The target was a cytochrome c from a Pelagibacteraceae bacterium, a member of a family of heme proteins best known for carrying electrons. The site was a largely helical surface, with exposed hydrophobic side chains bordered by lysines and a few loop residues.

Target sequence: MAFSHEMIVADMTSNEIIKQRQGNMSKIKAFSTKMYPLTMSGEFDEINKINNDLLHVAKEFKLLFPEGSQGGKASSLIWEDRETFNLYIDNFINSIESIGISIENVDSVNLIENFNIMASNCGNCHKKFKN

The starting minibinder had 90 residues: MISYKEFQEEFNKKFDEGVENDKSLEEIVEELFNATLKEVEEDEMTEEEKKDAEETFELLLEMIKKGEGNREDVKNFLLFLLFMEKYFNL

A model of the two together, with the target as the first chain:
């Protein structure tokens, strides 16, 4: 269940948290680049399956910056300006949810636009919060 | 680091230059992908990330050979791929 993930983070060391969020970032990239070509082949059921996994990983990623986990490629600004960081992550999560809505509506034009919005949100967050 | 829109503008210029110079779609894709990998330091990519990038690149080349997707679809996929490879490996 999703709630067990929150309990798992509370039991993790700082090094385990850093490794986990780096792994989540790699998964986000892999899922995103796998989904894009499926839009061209019309494999909407497969896109939806991958998008659900992407959403889960993105929501988990948001929780992997607790106080005391400073390190890796994460800028200390995340802990200094949490509100802005959460806003950028929420914008990213919202774009993933919008991809899901586009799939439900079988709206391939809006689907491609939401991939572009997702890439833009990734860039904005990395520009400010990644060393 | 530049915004996705700024990256898109630079990408479109390079892509359109290849078209104007009568390069095949495969040639343009190979040149732009290889240029992007040159910019990304290899010691900043894991072996798994390098493998995933190469597999995605080969998928794009296979799509071109099979005639899957029009030129604009290939252009937009390449744009997305190169941005993700350049900025998610940093």
């Amino acid at each position: 269940m999703a709630f067990s993930h929150e309990m798992i983070v509370a039991d993790m060391t700082s090094n385990e948290i850093i490794k986990q969020r780096q792994g989540n970032m790699s998964k986000i990239k892999a899922f995103s680049t796998k989904m894009y070509p499926l839009t061209m082949s019309g494999e909407f059921d497969e896109i939806n399956k991958i998008n659900n996994d992407l959403l889960h990983v993105a929501k988990e990623f948001k929780l992997l910056f607790p106080e005391g986990s400073q390190g890796g490629k994460a800028s200390s600004l995340i802990w200094e300006d949490r509100e802005t960081f959460n806003l950028y992550i929420d914008n990213f999560i919202n774009s993933i949810e919008s991809i899901g809505i586009s799939i439900e509506n079988v709206d391939s034009v809006n689907l491609i636009e939401n991939f572009n919005i997702m890439a833009s949100n990734c860039g904005n967050c990395h520009k400010k919060f990644k060393n | 680091m530049i915004s996705y829109k700024e990256f898109q503008e630079e990408f479109n210029k390079k892509f359109d230059e290849g078209v104007e110079n009568d390069k095949s779609l495969e040639e343009i894709v190979e040149e732009l992908f290889n240029a992007t990998l040159k910019e990304v330091e290899e010691d900043e990519m894991t072996e798994e990330e390098k493998k995933d990038a190469e597999e995605t690149f080969e998928l794009l080349l296979e799509m071109i050979k099979k005639g899957e997707g029009n030129r604009e679809d290939v252009k937009n996929f390449l744009l997305f791929l190169l941005f993700m490879e350049k900025y998610f490996n940093l």

All structures and binding outcomes described here came from computation, and none was measured at the bench.

At the start, binder helix 4 supplied most of the interface. Its Phe77 lay against target Tyr36, Pro37 and Met40, its Phe80 reached between target Thr33, Tyr36, Phe115 and their neighbors, and its Glu85 formed a salt bridge with target Lys29. Helix 3 and both ends of the binder added further contacts. Each design was made from the best one so far, called the parent, and compared with it.

The first design combined Glu49 to Ala with Leu90 to Met, and it ranked about level with the parent. In binder helix 3, alanine gave up the hydrogen bond from Glu49 to target Ser26. At the C-terminus, where leucine had only grazed target Lys73 and Lys130, methionine settled against target Gln22 and Lys73. A loss and a gain may have cancelled, or neither may have mattered much. The parent was retained.

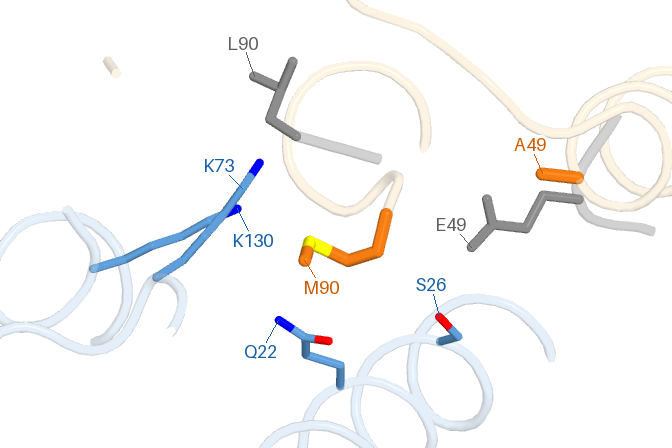
Leu90 to Met and Glu49 to Ala near target Gln22, Ser26, Lys73 and Lys130, with the old binder overlaid on the new pose, old side chains gray, new ones orange and target residues blue. Throughout, dashed lines are the polar contacts of just the one model drawn; a bond that most other predictions lack is treated as absent in the text.

Pairing Asp52 to Glu with Leu90 to Met also left the ranking essentially unchanged. Despite its extra length, glutamate in helix 3 only brushed target Ala30, as aspartate had. The terminal methionine this time lay against target Gln22 and Met25, with no evident benefit to the design. Neither mutation was kept.

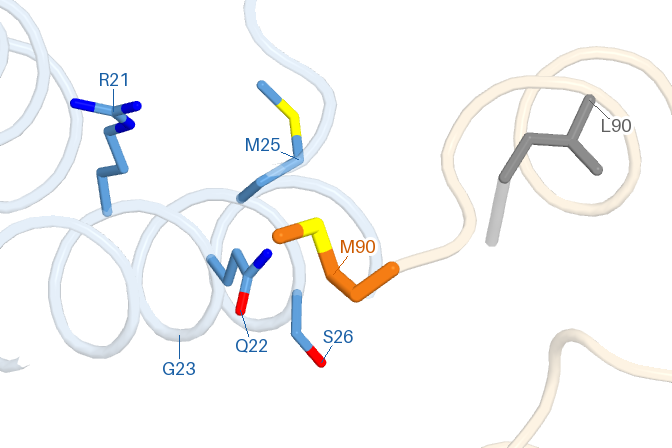
Leu90 to Met near target Gln22, Met25 and Ser26, with the old binder overlaid on the new pose.

A design carrying Tyr4 to Met and Asp52 to Glu underperformed in silico and was dropped. Tyr4, in binder helix 1, had covered target Asn116, Ala119 and Ser120, whereas methionine no longer reached Asn116. Binder Glu52 again made little contact. Loss of the broad aromatic ring was the likelier cause, although that mutation was not tested alone.

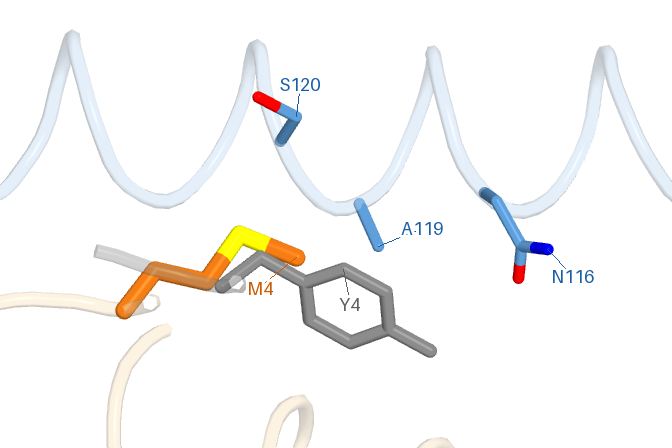
Tyr4 to Met beside target Asn116, Ala119 and Ser120.

Glu44 to Asp, in a binder loop, made no appreciable difference to the calculation. The shorter acid formed a salt bridge with target Lys73, which glutamate had scarcely touched. Ion pairs on a protein surface often gain little over contact with water, which may explain the result. The parent stayed as it was.

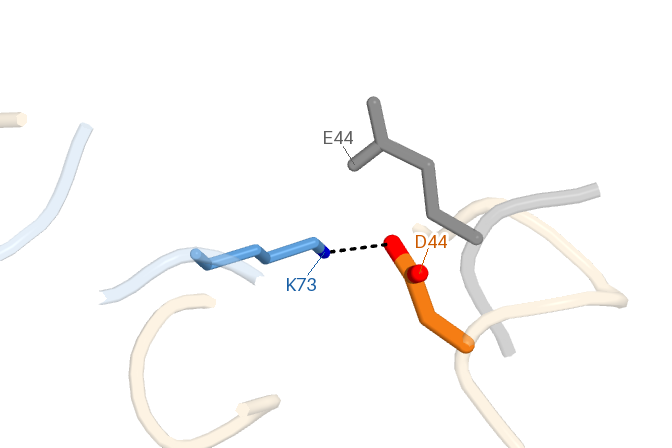
Glu44 to Asp beside target Lys73.

With Thr56 to Met, the binder was predicted to bind more tightly. The short threonine in helix 3 had hardly reached target Thr33, but methionine packed against both Thr33 and Lys34. Binder Glu49 also gained packing and a salt bridge with target Lys29. A long, flexible, nonpolar side chain probably filled space that threonine had left open. This design became the parent.

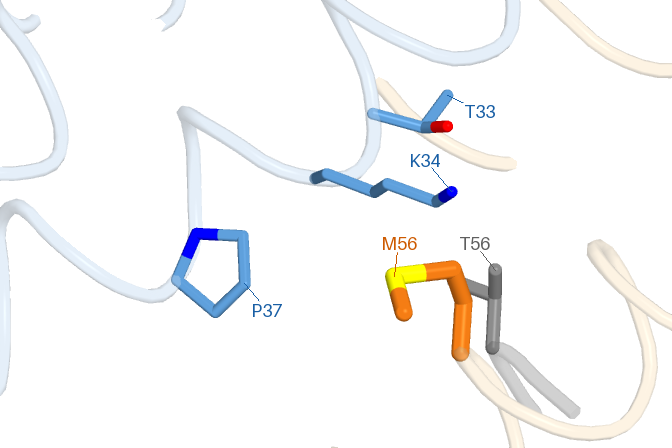
Thr56 to Met among target Thr33, Lys34 and Pro37.

Phe77 to Leu ranked lower and was not kept. From its place in helix 4, leucine still met target Tyr36 and Pro37 but fell short of Met40, and binder Glu49 lost its hold on target Lys29. The flat phenyl ring seemed to cover this hydrophobic patch better than a smaller, branched side chain could.

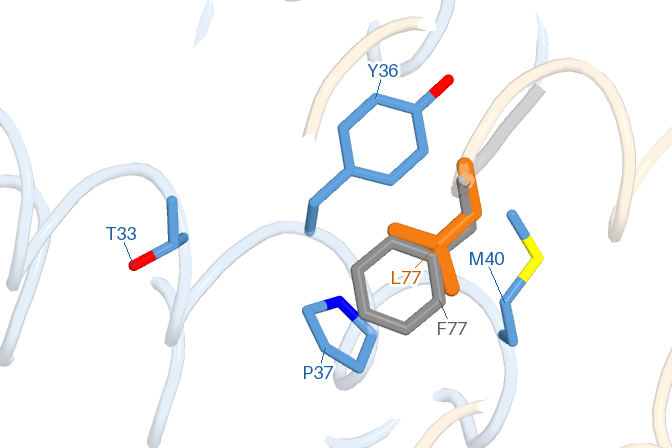
Phe77 to Leu facing target Tyr36, Pro37 and Met40.

Glu85 to Met was strongly disfavored by the calculation. The helix 4 glutamate had been paired with target Lys29, while methionine found no lasting partner on the target. Other packing went too, including that of binder Leu81 on target Thr33. The size of the penalty suggested that this charge pair helped hold the helix in place, and the glutamate stayed.

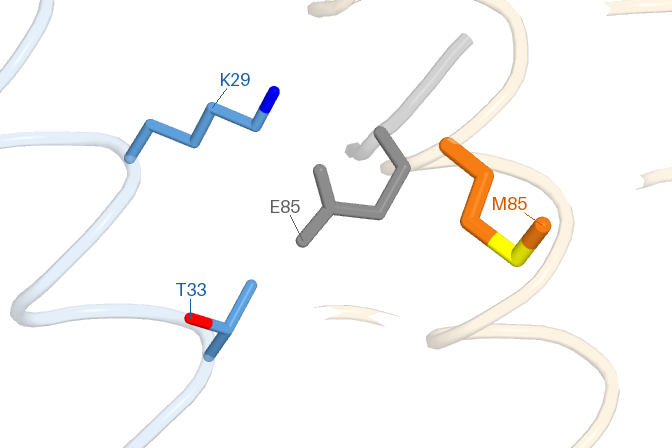
Glu85 to Met near target Lys29 and Thr33.

Phe88 to Ala, in the loop after helix 4, outperformed the parent in silico. Phenylalanine had contacted target Met25, Ile28, Lys29, Cys122 and His126, of which alanine kept only Lys29, while binder Met84 gained packing on target Ala119. The contacts alone did not explain the improvement, though the bulky ring may have hindered the seating of its neighbors. Ala88 joined Met56 in the parent.

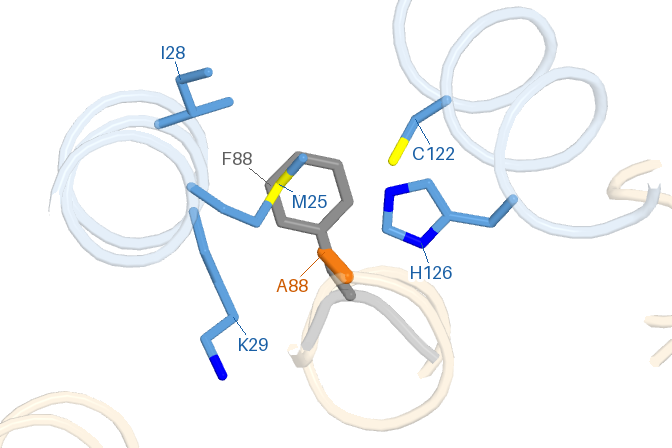
Phe88 to Ala among target Met25, Ile28, Lys29, Cys122 and His126.

Together, Asp73 to Val and Phe77 to Ile ranked far lower, and both were discarded. These helix 4 positions kept their partners, with valine on target Met40 and isoleucine on target Tyr36, Pro37 and Met40, but binder Met63 lost contact with that methionine. Both new residues branch at the beta carbon, which tends to suit helices poorly. That feature or the missing ring could have contributed, but the two mutations could not be judged separately.

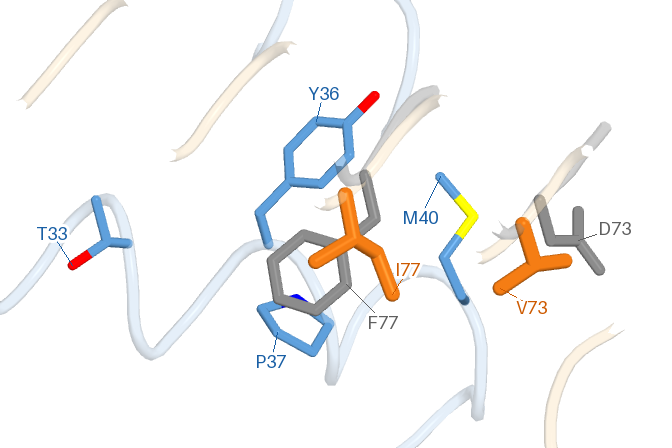
Phe77 to Ile and Asp73 to Val facing target Tyr36, Pro37 and Met40.

Phe77 to Val, on its own, gave a design predicted to bind more weakly. Valine touched target Tyr36, Pro37 and Met40 just as phenylalanine had, and binder Leu60 came into contact with target Met40 as well. Reaching the same residues was apparently no substitute for covering them with an aromatic ring. The parent kept Phe77.

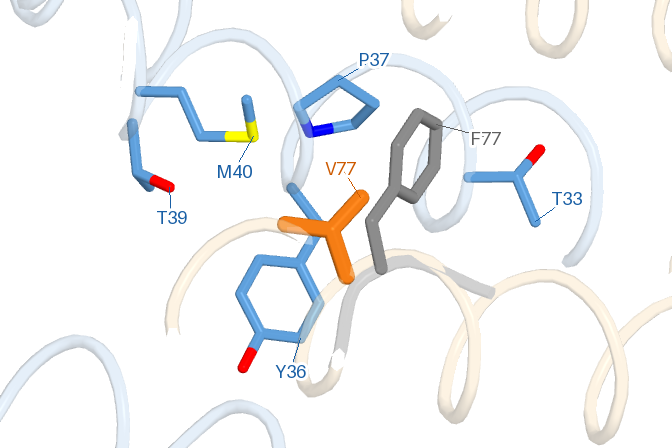
Phe77 to Val facing target Tyr36, Pro37 and Met40.

The combination of Phe77 to Leu and Leu90 to Val was computed to be unfavorable and was set aside. Binder Leu77 retained the ring's partners this time. The terminal residue, formerly on target Met25 and Lys130, now lay against target Gln22, Met25 and Ser26 and made a backbone hydrogen bond to target Lys73. Since Phe77 to Leu had already ranked lower alone, it was the more plausible cause.

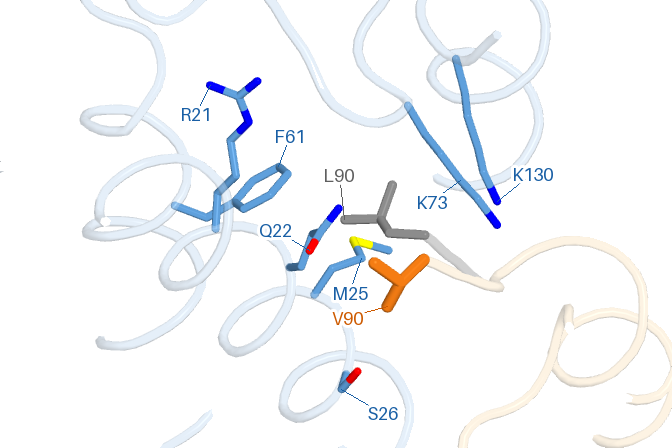
Leu90 to Val near target Gln22, Met25, Ser26, Lys73 and Lys130.

Asn89 to Glu came out about even with the parent. In the binder's tail, asparagine had hydrogen bonded to target Lys29 and, through the backbone, to target Lys130. Glutamate instead formed a salt bridge with Lys130 and a backbone hydrogen bond with target His126. This looked like an exchange of comparable polar contacts, and it was not adopted.

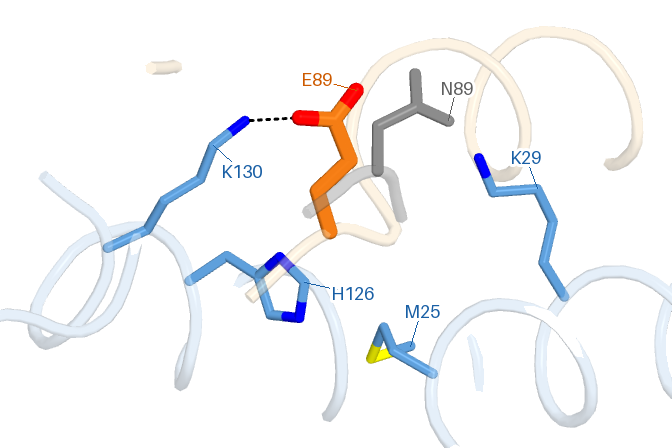
Asn89 to Glu near target Lys29, His126 and Lys130.

The calculation disfavored Asn76 to Leu, so the asparagine remained. Both side chains at this helix 4 position only skimmed target Tyr36, although binder Met84 lost its packing on target Ala119 after the mutation. The position's own contacts offered no explanation, and the effect may have been indirect.

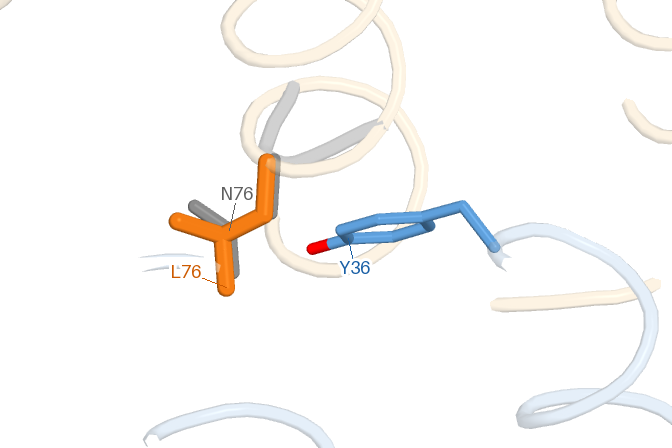
Asn76 to Leu beside target Tyr36.

A design with Asp52 to His and Phe83 to Leu ranked higher. Where aspartate had merely brushed target Ala30, histidine packed against it and hydrogen bonded both to its backbone and to target Thr33. In helix 4, leucine kept phenylalanine's contact with target Ala119 but released Gly123, which binder Tyr4 and Tyr87 took up. Binder Tyr4 in turn left target Asn116 and Ala119. Histidine's ability to pack and hydrogen bond at once offered an attractive explanation, but the repacking around binder Leu83 could also have helped. Both mutations entered the parent.

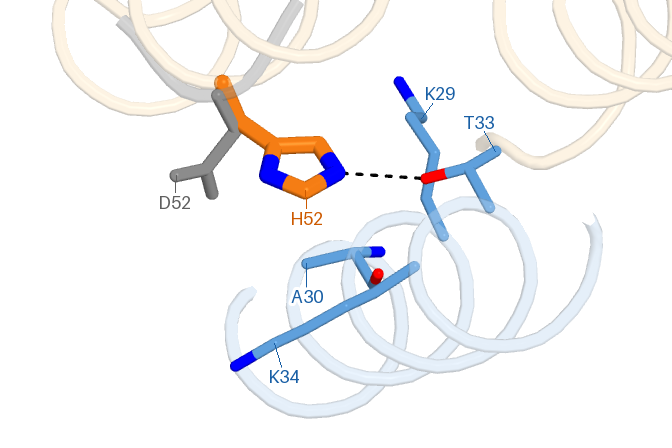
Asp52 to His among target Lys29, Ala30, Thr33 and Lys34.

Tyr87 to Phe was roughly neutral in silico and was not carried forward. At the end of helix 4, either ring rested on target Cys122, Gly123 and His126. The tyrosine hydroxyl therefore appeared to add little to what the ring supplied.

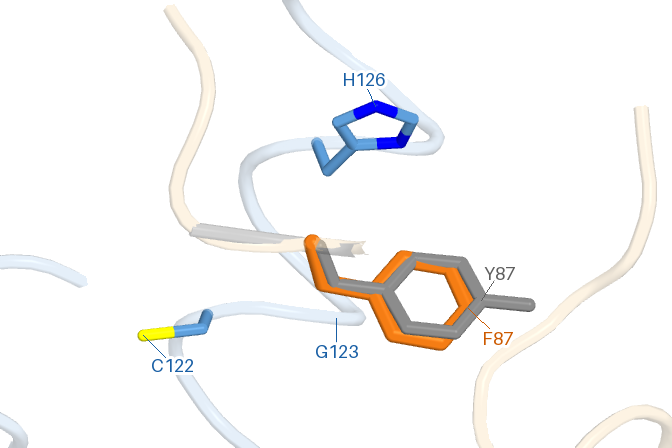
Tyr87 to Phe against target Cys122, Gly123 and His126.

Leu90 to Phe was predicted to weaken binding. In this parent, the terminal leucine occupied a mostly hydrophobic pocket made by target Phe61, Phe65, Ala74, Phe85, Phe129 and Lys130. Phenylalanine reached target Met25 and Ile78 but left Phe85 and Lys130, and binder Asn89 also lost its packing on that lysine. The larger, stiffer ring probably fitted less comfortably, and leucine was retained.

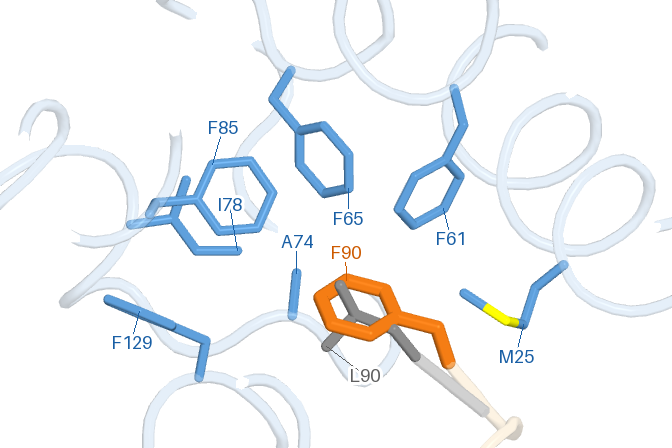
Leu90 to Phe among target Met25, Phe61, Phe65, Ile78, Phe85 and Phe129.

Glu44 to Pro underperformed in silico by a wide margin and was rejected. Neither side chain did more than graze target Lys73, yet contacts disappeared elsewhere, including those of binder Tyr4 with target Gly123 and binder Leu90 with target Ala74. Because aspartate had been tolerated here, proline's constraint on the loop backbone or the loss of negative charge may have been responsible.

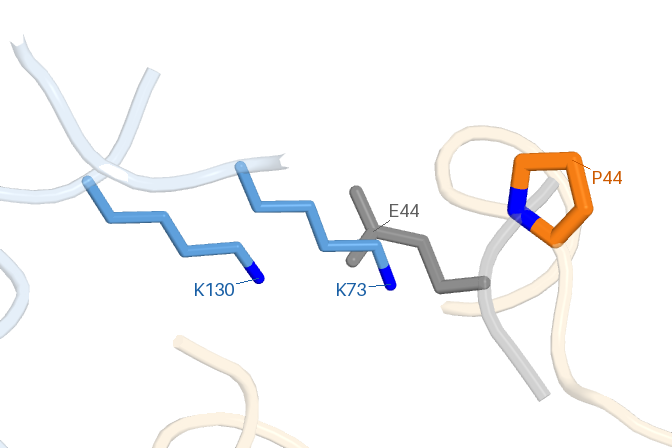
Glu44 to Pro near target Lys73 and Lys130.

The best design overall thus carried Asp52 to His, Thr56 to Met, Phe83 to Leu and Phe88 to Ala. It ranked far higher than the starting binder, and its interface was predicted with confidence.

Final sequence: MISYKEFQEEFNKKFDEGVENDKSLEEIVEELFNATLKEVEEDEMTEEEKKHAEEMFELLLEMIKKGEGNREDVKNFLLFLLLMEKYANL

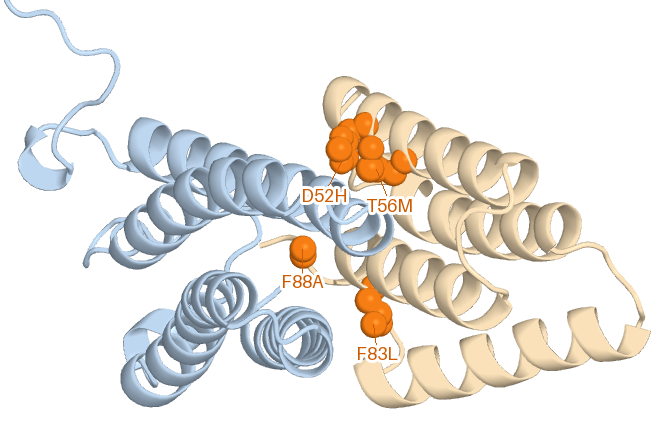
The whole final complex, with the target pale blue, the binder pale orange and the side chains that differ from the start shown as orange spheres.

For this target, the predictions favored a hydrophobic face on binder helix 4, secured by a well-placed charge. They called for aromatic Phe77 over target Tyr36, Pro37 and Met40, and acidic Glu85 opposite target Lys29. Binder Phe80 and Met84 packed broadly between these points, though neither was varied, and either tyrosine or phenylalanine served at position 87. On helix 3, the calculation favored a long nonpolar side chain at 56 against target Thr33, and a hydrogen-bonding histidine at 52 when accompanied by leucine at 83. In the tail, it preferred small alanine at 88 and leucine over phenylalanine at 90, in the target's aromatic pocket.

The binder mutations to avoid, by these predictions, were smaller aliphatic residues at 77, removal of the acid at 85, leucine at 76, proline at 44 and probably loss of the ring at 4. Extra salt bridges to target Lys73 or Lys130 brought no computed advantage.